# Weighing side chains in a minibinder for a DUF1905 domain-containing protein

The starting design is a helical minibinder of 85 residues that lies against its target, a DUF1905 domain-containing protein from Bacteroidota, mainly through its second and fourth helices. Every structure and outcome here is computed, and none comes from an experiment.

Target sequence: MSSSITNKKAEFQAVLQPVDGRMIHHVILVPLDVCTLFRENKGAIRIMCSIKGLEEFPCALNPREDRYVIMASKQLIKKHKLLPGVPFIVHIRTDLNDGLEIPDELLEVMNQDDHFRSLFEALLPGQKRGYLYYIRSAKSVDTRIKRCLDMAYKMKAGLLYYQKPKE

Starting binder sequence: MSPPRRNAQRALARLEEVARKAERGEATLAQVLAAVLDVDAAVSLSGSPEDAEARRRVLRKVEEVVADNFDHEEVQAFRDFLGLR

A model of the two together, with the target as the first chain:
Amino acid sequence: MSSSITNKKAEFQAVLQPVDGRMIHHVILVPLDVCTLFRENKGAIRIMCSIKGLEEFPCALNPREDRYVIMASKQLIKKHKLLPGVPFIVHIRTDLNDGLEIPDELLEVMNQDDHFRSLFEALLPGQKRGYLYYIRSAKSVDTRIKRCLDMAYKMKAGLLYYQKPKE
Amino acid sequence: MSPPRRNAQRALARLEEVARKAERGEATLAQVLAAVLDVDAAVSLSGSPEDAEARRRVLRKVEEVVADNFDHEEVQAFRDFLGLR
């Protein structure tokens, strides 16, 4: 049976929109034509997003009123140097890997370390996504490698909380 | 205080500091997660019930900060990272 994931992509110009939210004070409004393209019979849509041509990151199209928004956290705004009222380019595409795409650095570490690879592969999909987010969010190759090696050490030594029964 | 206990308390203090930075938009979720990994390792090595209790208390506060300051998918990644759901 064919995959049910539809491969969609779009590019649009956006500005930060203020919202009266508790802790999130801005969103990126997705234009209605893009919303129509991505709309499905379900709530949030998992996507890969690039802002100002920078490296893609996983996030979601969140339903709000008549369209989708991308939540603009303080960290997202700071990282991309976004200013209210100043337009910027957004690229989005369907996340074909459901948040489980393995970065090159992690693949290389796993190829050289069967024990770590086995431990990582045994993680639940959600746990994998959490660790993949941690690795992928680093700006430099050196930092991503360092995170992979640190995680491998801690997992092999049984030091992470999910690995330890309480004594 | 033993060195492992001291290291656990230092890791917990660093996690609290990075959470305060995240509240101000000055730290990324990845930086919070890195501090959590350090806490996990230090508390495991400490073996102290007091440090394990302190970890639970600090992580409850950190989870509130994360939920209030990051988008829905990031909050879910944080909870999955901790094995919370």

On binder helix 2, L29, L33, A34 and L37 cover the target's Y133 and Y134, while D40, A41, S44 and L45 follow the target loop from L159 to Y161. Helix 4 reaches from target C59 across to G126, G130, Y131 and Y133. Each candidate makes one or two replacements in the incumbent, the best binder so far, and is compared with it.

## 1. A30G

Problem: Binder A30, in helix 2, only grazes target Y133, Y134, S137 and R147. What happens when glycine takes its place?

Solution: The candidate comes out ahead in the prediction, and A30G is carried forward. G30 grazes the same four residues, so the contacts do not explain the gain.

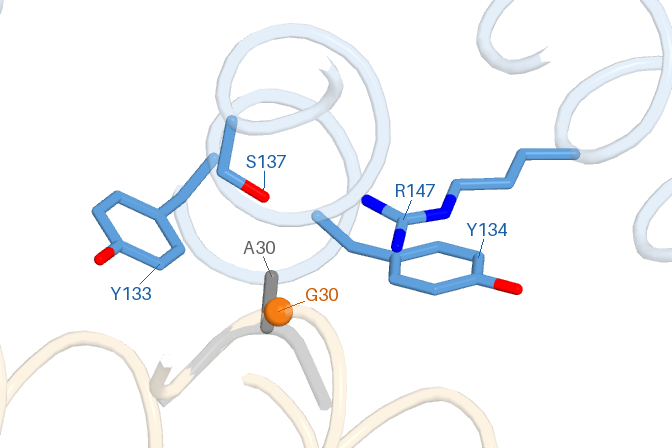
A30G beside target Y133, Y134, S137 and R147, with the old side chain gray, the new one orange and target residues blue. In every panel, a dashed line is a polar contact in that particular model; the discussion ignores those that don't recur across predictions.

## 2. D38Y

Problem: Binder D38, in helix 2, forms a salt bridge with target K154 but lies near the like charge of target D150. How does an uncharged tyrosine fare?

Solution: It scores far below the incumbent. No reliable bound arrangement emerges, so we can only suspect that the salt bridge matters or that the ring lacks room.

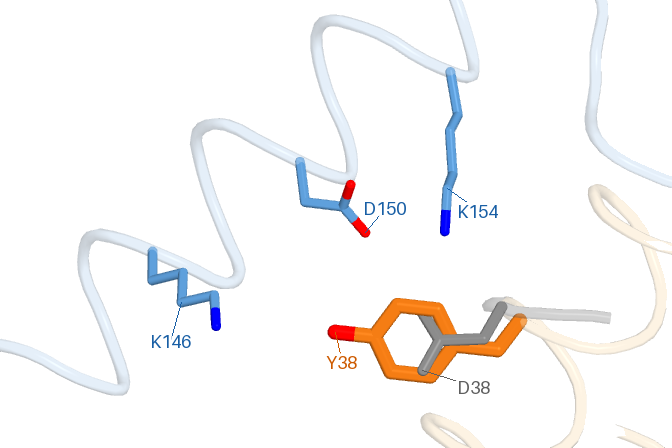
D38Y with target K146, D150 and K154.

## 3. G30H and E73L

Problem: Binder G30 hardly meets the target, while E73 in helix 4 pairs with target R46 and rests on C59. What do histidine at 30 and leucine at 73 do together?

Solution: They are predicted to impair binding severely. H30 contacts target Y133 and S137 and hydrogen-bonds to R147, L73 lies against target R46 and A60, and binder A77 leaves target Y133. Crowding at 30 or the lost salt bridge could be responsible.

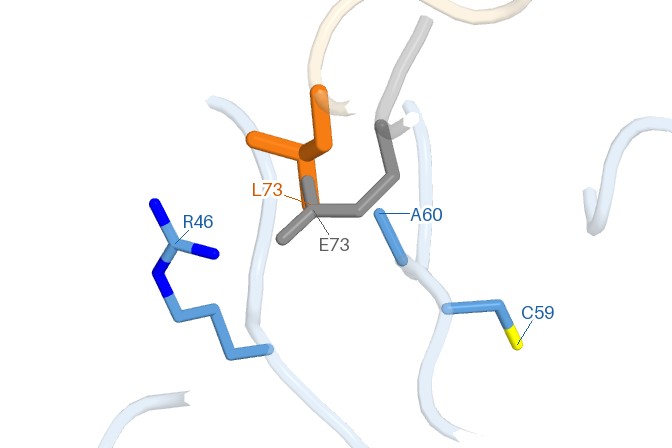
E73L with target R46, C59 and A60.

## 4. D80A

Problem: In helix 4, binder D80 leans on target G126. Does trimming it to alanine matter?

Solution: The prediction is about level, and the incumbent stays. A80 just brushes target G126, Q127 and G130, which suggests that aspartate contributes little in this pose.

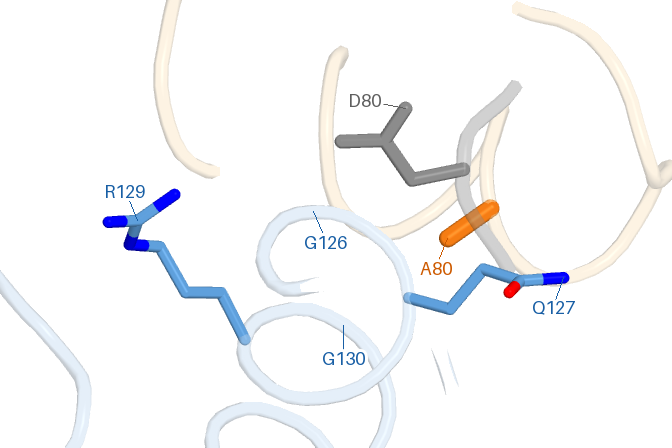
D80A with target G126, Q127, R129 and G130.

## 5. D40E and S44A

Problem: In helix 2, binder D40 touches target L160 and Y161 and hydrogen-bonds to the latter's backbone. Binder S44 touches target L159 and hydrogen-bonds to K164. What follows from lengthening the acid to glutamate and reducing the serine to alanine?

Solution: This candidate comes out far behind in the prediction. E40 keeps the backbone bond but leaves target L160, and A44 has no hydroxyl for target K164. A new salt bridge from binder R56 to target E167 apparently cannot offset the looser hold on this loop, though neither replacement is tested alone.

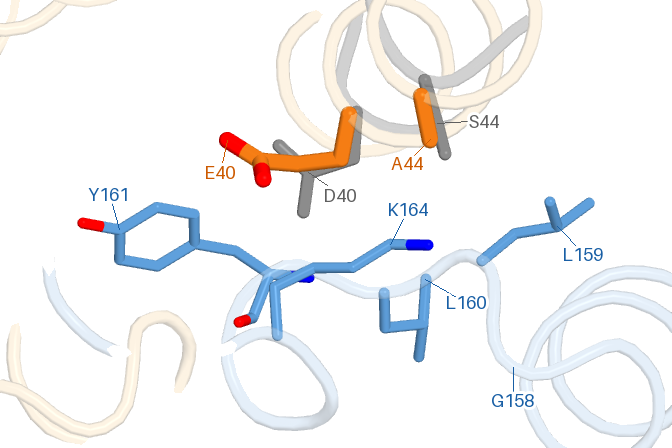
D40E and S44A with target L159, L160, Y161 and K164.

## 6. R85N

Problem: R85, at the end of the binder's tail, has no lasting contact with the target. What should we expect from asparagine?

Solution: R85N is predicted to improve binding and joins the incumbent. N85 only skims target N62 and M71, but the binder shifts. In helix 3, E63 now pairs with target R22, and R60 lies against that arginine despite their like charges. Among the losses is the salt bridge from binder E73 to target R46. The gain probably reflects the new seating more than any contact of N85.

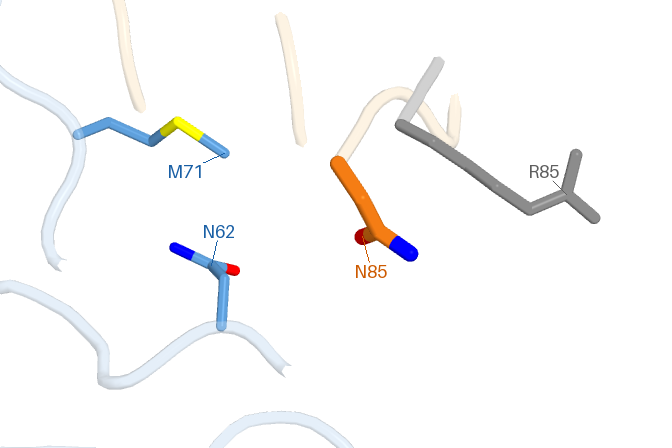
R85N near target N62 and M71, with the old binder laid onto the new pose.

## 7. S44N and A77T

Problem: Binder S44 engages target L159 and K164, and A77 in helix 4 sits on target Y133. How do the somewhat larger asparagine and threonine compare?

Solution: The pair scores far below the incumbent. T77 still meets target Y133, but N44 loses the hydrogen bond, the pose shifts, and binder L37, D40 and A41 lose contacts with target L159 or L160. That pattern suggests a poor fit at 44, without clearing threonine, which suits helices less well than alanine.

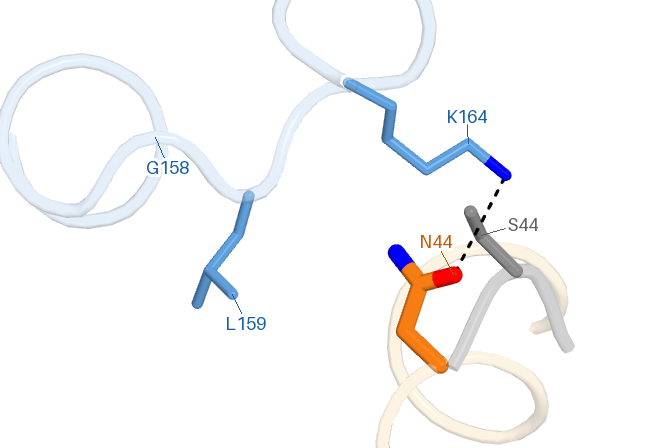
S44N with target G158, L159 and K164.

## 8. L33M and Q76L

Problem: Binder L33 in helix 2 lies on target Y133 and Y134, while Q76 in helix 4 scarcely reaches target M71. What comes of methionine at 33 and leucine at 76?

Solution: The candidate scores above the incumbent, and both replacements are kept. M33 holds both tyrosines, and L76 settles against target C59 and M71. Binder V75 gains target S73 and binder D80 gains target G126 and a salt bridge to R129, while two backbone hydrogen bonds to target Q75 disappear. Leucine plausibly suits its nonpolar neighbors better than glutamine does, but the credit cannot be divided.

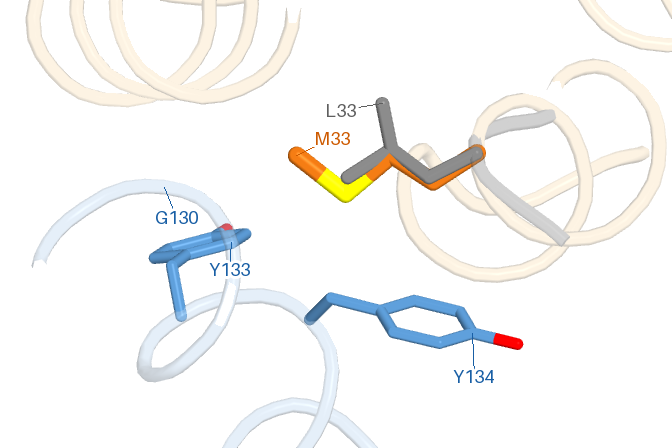
L33M with target G130, Y133 and Y134.

## 9. E73V

Problem: Binder E73 now rests against target P58. Does a nonpolar valine change the result?

Solution: Predicted binding is essentially unchanged, so E73 remains. V73 also rests on P58, and binder H72 picks up target A72. With no salt bridge here in this pose, the charge seems dispensable.

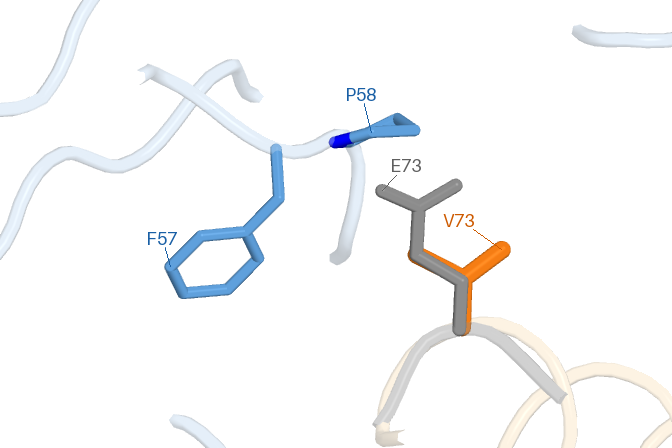
E73V with target F57 and P58.

## 10. D80Y

Problem: Binder D80 now touches target G126 and pairs with target R129. Where does a tyrosine place the candidate?

Solution: It comes out behind in the prediction. Y80 keeps G126 but loses the salt bridge. Binder E74 gains a hydrogen bond to target Y133, yet binder L76 leaves target C59 and binder F81 loses a backbone bond to target Q127. Alanine is tolerated in candidate 4, before the bridge forms, so either the lost charge or the added bulk may be the cause.

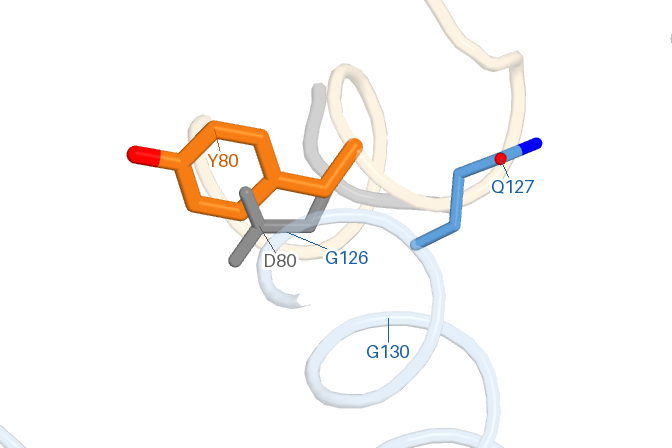
D80Y near target G126, Q127 and G130, with the old binder laid onto the new pose.

## 11. L37S and R55P

Problem: Binder L37 in helix 2 spans target Y134 and L160, and R55 in helix 3 lies along target Y161. What if they become serine and proline?

Solution: The prediction puts this candidate far behind. S37 hydrogen-bonds to target K154, P55 makes no stable contact, and binder D40 and S44 slip off target L160 and L159, respectively. Serine probably leaves a nonpolar gap, and proline may also distort its helix.

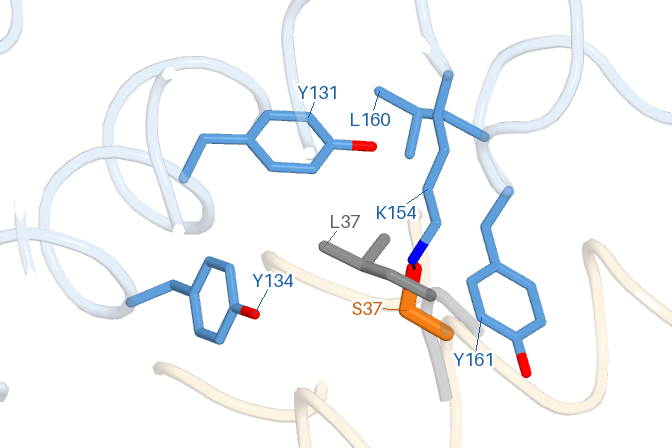
L37S with target Y134, K154 and L160.

## 12. E64D

Problem: Binder E64, in helix 3, forms a salt bridge with target K74. What does shortening it by one carbon do?

Solution: The candidate scores about even with the incumbent and is not adopted. D64 has no persistent target contact, so this bridge appears to be worth little, as is common for charge pairs exposed to water.

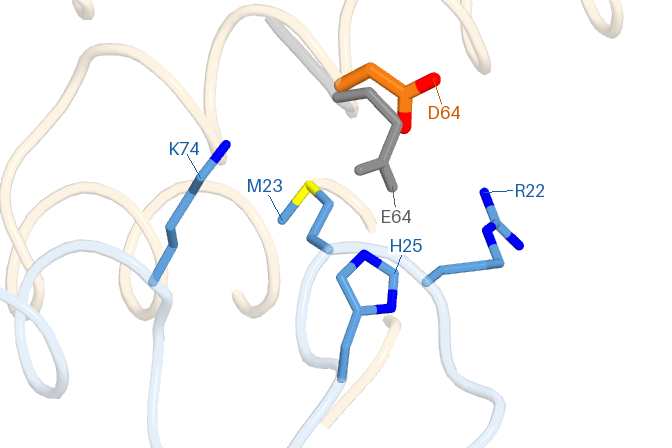
E64D with target R22, M23, H25 and K74.

## 13. G30W and D40W

Problem: Binder G30 lightly touches target Y134, S137 and R147, while D40 meets target L160 and Y161 and bonds to the backbone there. How does tryptophan at both positions fare?

Solution: The pair is predicted to impair binding. W30 lies on target R147, and W40 keeps both neighbors but loses the hydrogen bond. Binder L37, S44 and R55 each lose a contact with the same target loop, suggesting that one or both rings push the surfaces apart.

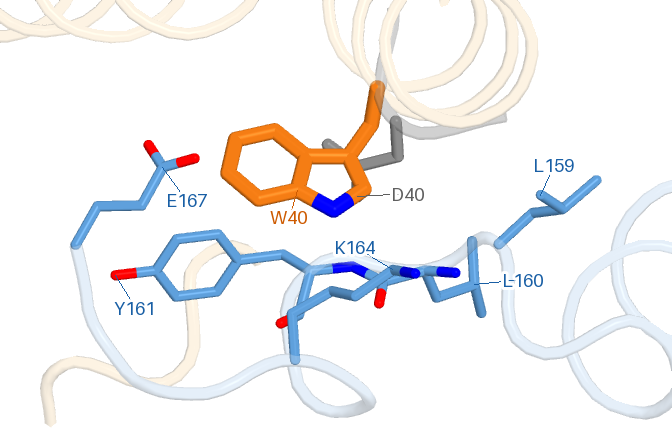
D40W with target L159, L160, Y161 and K164.

## 14. D40E and R55Q

Problem: Binder D40 and R55 both contact target Y161, with D40 also reaching L160. What happens with glutamate at 40 and glutamine at 55?

Solution: The prediction hardly moves, and the incumbent stands. E40 preserves all of aspartate's contacts, including the backbone bond, while Q55 only grazes Y161 and binder D80 leaves target G126. Glutamate can evidently fit, which turns suspicion in candidate 5 toward S44A.

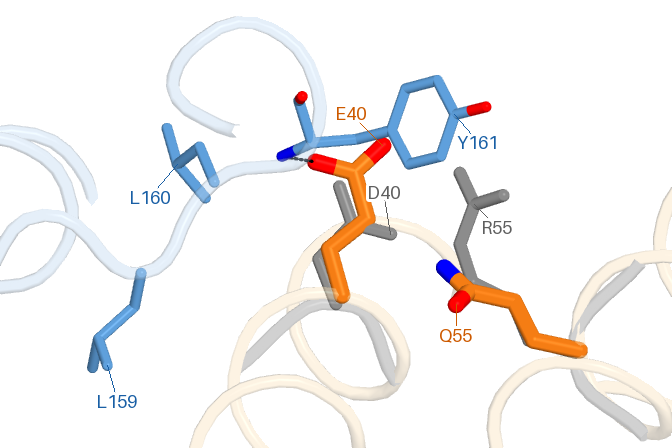
D40E and R55Q with target L159, L160 and Y161.

## 15. V75R

Problem: Binder V75, in helix 4, sits against target M23 and S73. How does a long, positive arginine compare?

Solution: It scores below the incumbent. R75 makes only glancing contact with target I24 and S73. Binder H72 and D80 gain contacts, but binder R60 and E63 let go of target R22. A likely reason is that arginine cannot reproduce valine's compact nonpolar fit.

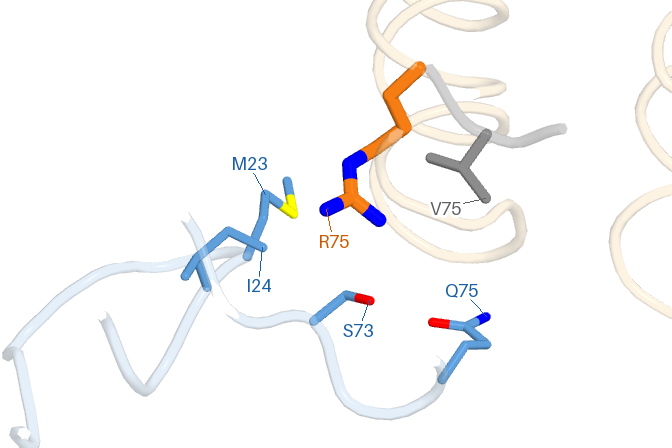
V75R with target M23, I24, S73 and Q75.

## 16. L29P

Problem: Binder L29, early in helix 2, rests on target Y133. What does proline do here?

Solution: The two designs score about the same, and L29 stays. P29 scarcely reaches the tyrosine, so this contact seems minor. Proline is often tolerated in a helix's first turn, which may be why it costs so little.

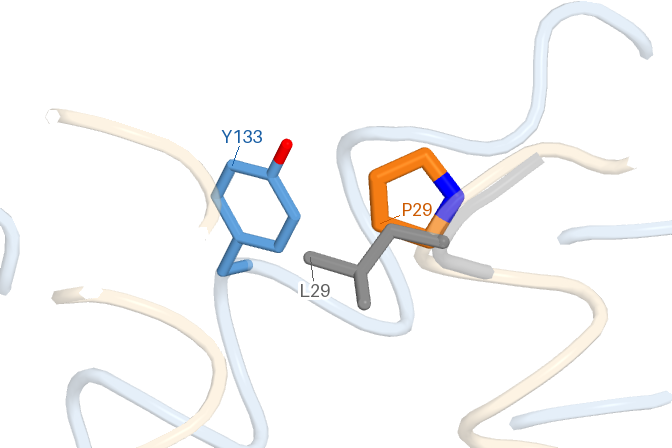
L29P with target Y133.

## 17. A34E and V75Q

Problem: Binder A34 in helix 2 faces target Y134, and V75 touches target M23 and S73. What results from glutamate at 34 and glutamine at 75?

Solution: Together they are predicted to impair binding greatly. E34 keeps Y134 and adds a salt bridge to target R147, while binder Q75 hydrogen-bonds to the target's own Q75. However, binder H72, L76 and F78 lose their packing against target S73, M71 and M23, respectively. The new polar bonds seem a poor trade, though either replacement could contribute.

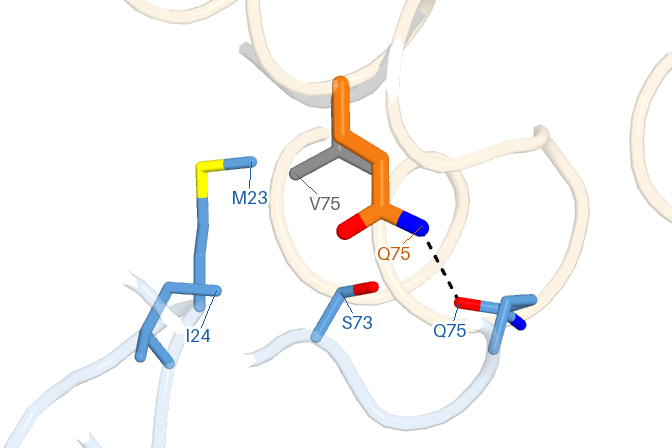
Binder V75Q with target M23, I24, S73 and Q75.

## 18. L29P and V75N

Problem: Binder L29 contacts target Y133, and V75 contacts target M23 and S73. Where does proline at 29 combined with asparagine at 75 land?

Solution: The candidate comes out far behind in the prediction. P29 again brushes Y133, and N75 finds no steady partner. Despite some new contacts elsewhere, binder H72 loses target S73 and binder L76 loses target M71. Since L29P alone is neutral, the polar asparagine is the likelier cause.

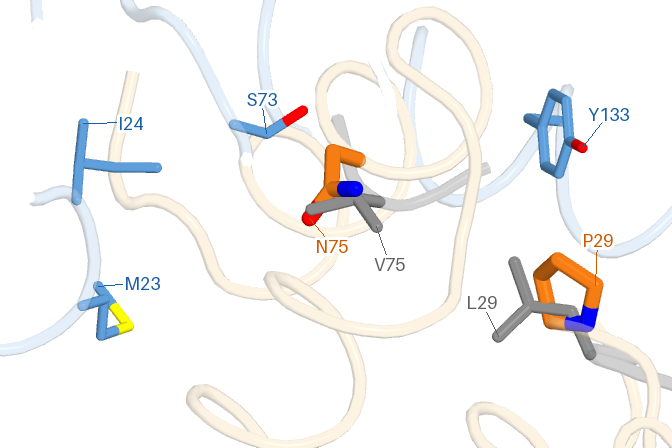
V75N and L29P with target M23, I24, S73 and Y133.

## What the target asks of a binder

The best design is candidate 8, which carries A30G, L33M, Q76L and R85N. It scores far above the start, and its interface is predicted with confidence.

Final binder sequence: MSPPRRNAQRALARLEEVARKAERGEATLGQVMAAVLDVDAAVSLSGSPEDAEARRRVLRKVEEVVADNFDHEEVLAFRDFLGLN

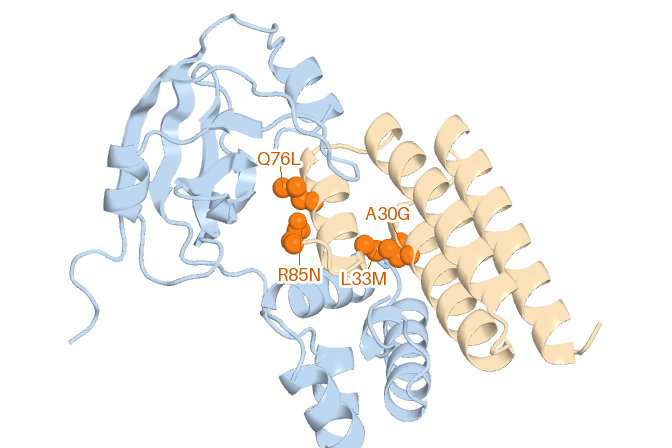
The whole final complex, with the target pale blue, the binder pale orange and side chains that differ from the start as orange spheres.

Along binder helix 2, the predictions favor nonpolar side chains at 33 and 37 against target Y133, Y134 and L160, with small residues at 30 and 34. They also favor well-placed polar groups: aspartate at 38 for target K154, an acid at 40 for the backbone of target Y161, and serine at 44 for target K164.

Along helix 4, they favor valine at 75 and leucine at 76 over target M23, C59 and M71, although the evidence for leucine is shared with M33. Aspartate at 80 suits target R129 in the final pose, and asparagine at 85 seems to help indirectly. Binder positions 29, 64 and 73 are more forgiving, and 55 accepts glutamine.

The predictions disfavor tyrosine at 38 or 80 and polar or charged residues at 75. They also disfavor the paired replacements that put large rings at 30 or 40, remove the serine at 44, or combine serine at 37 with proline at 55. On this target, an extra hydrogen bond or salt bridge is not expected to make up for lost nonpolar packing.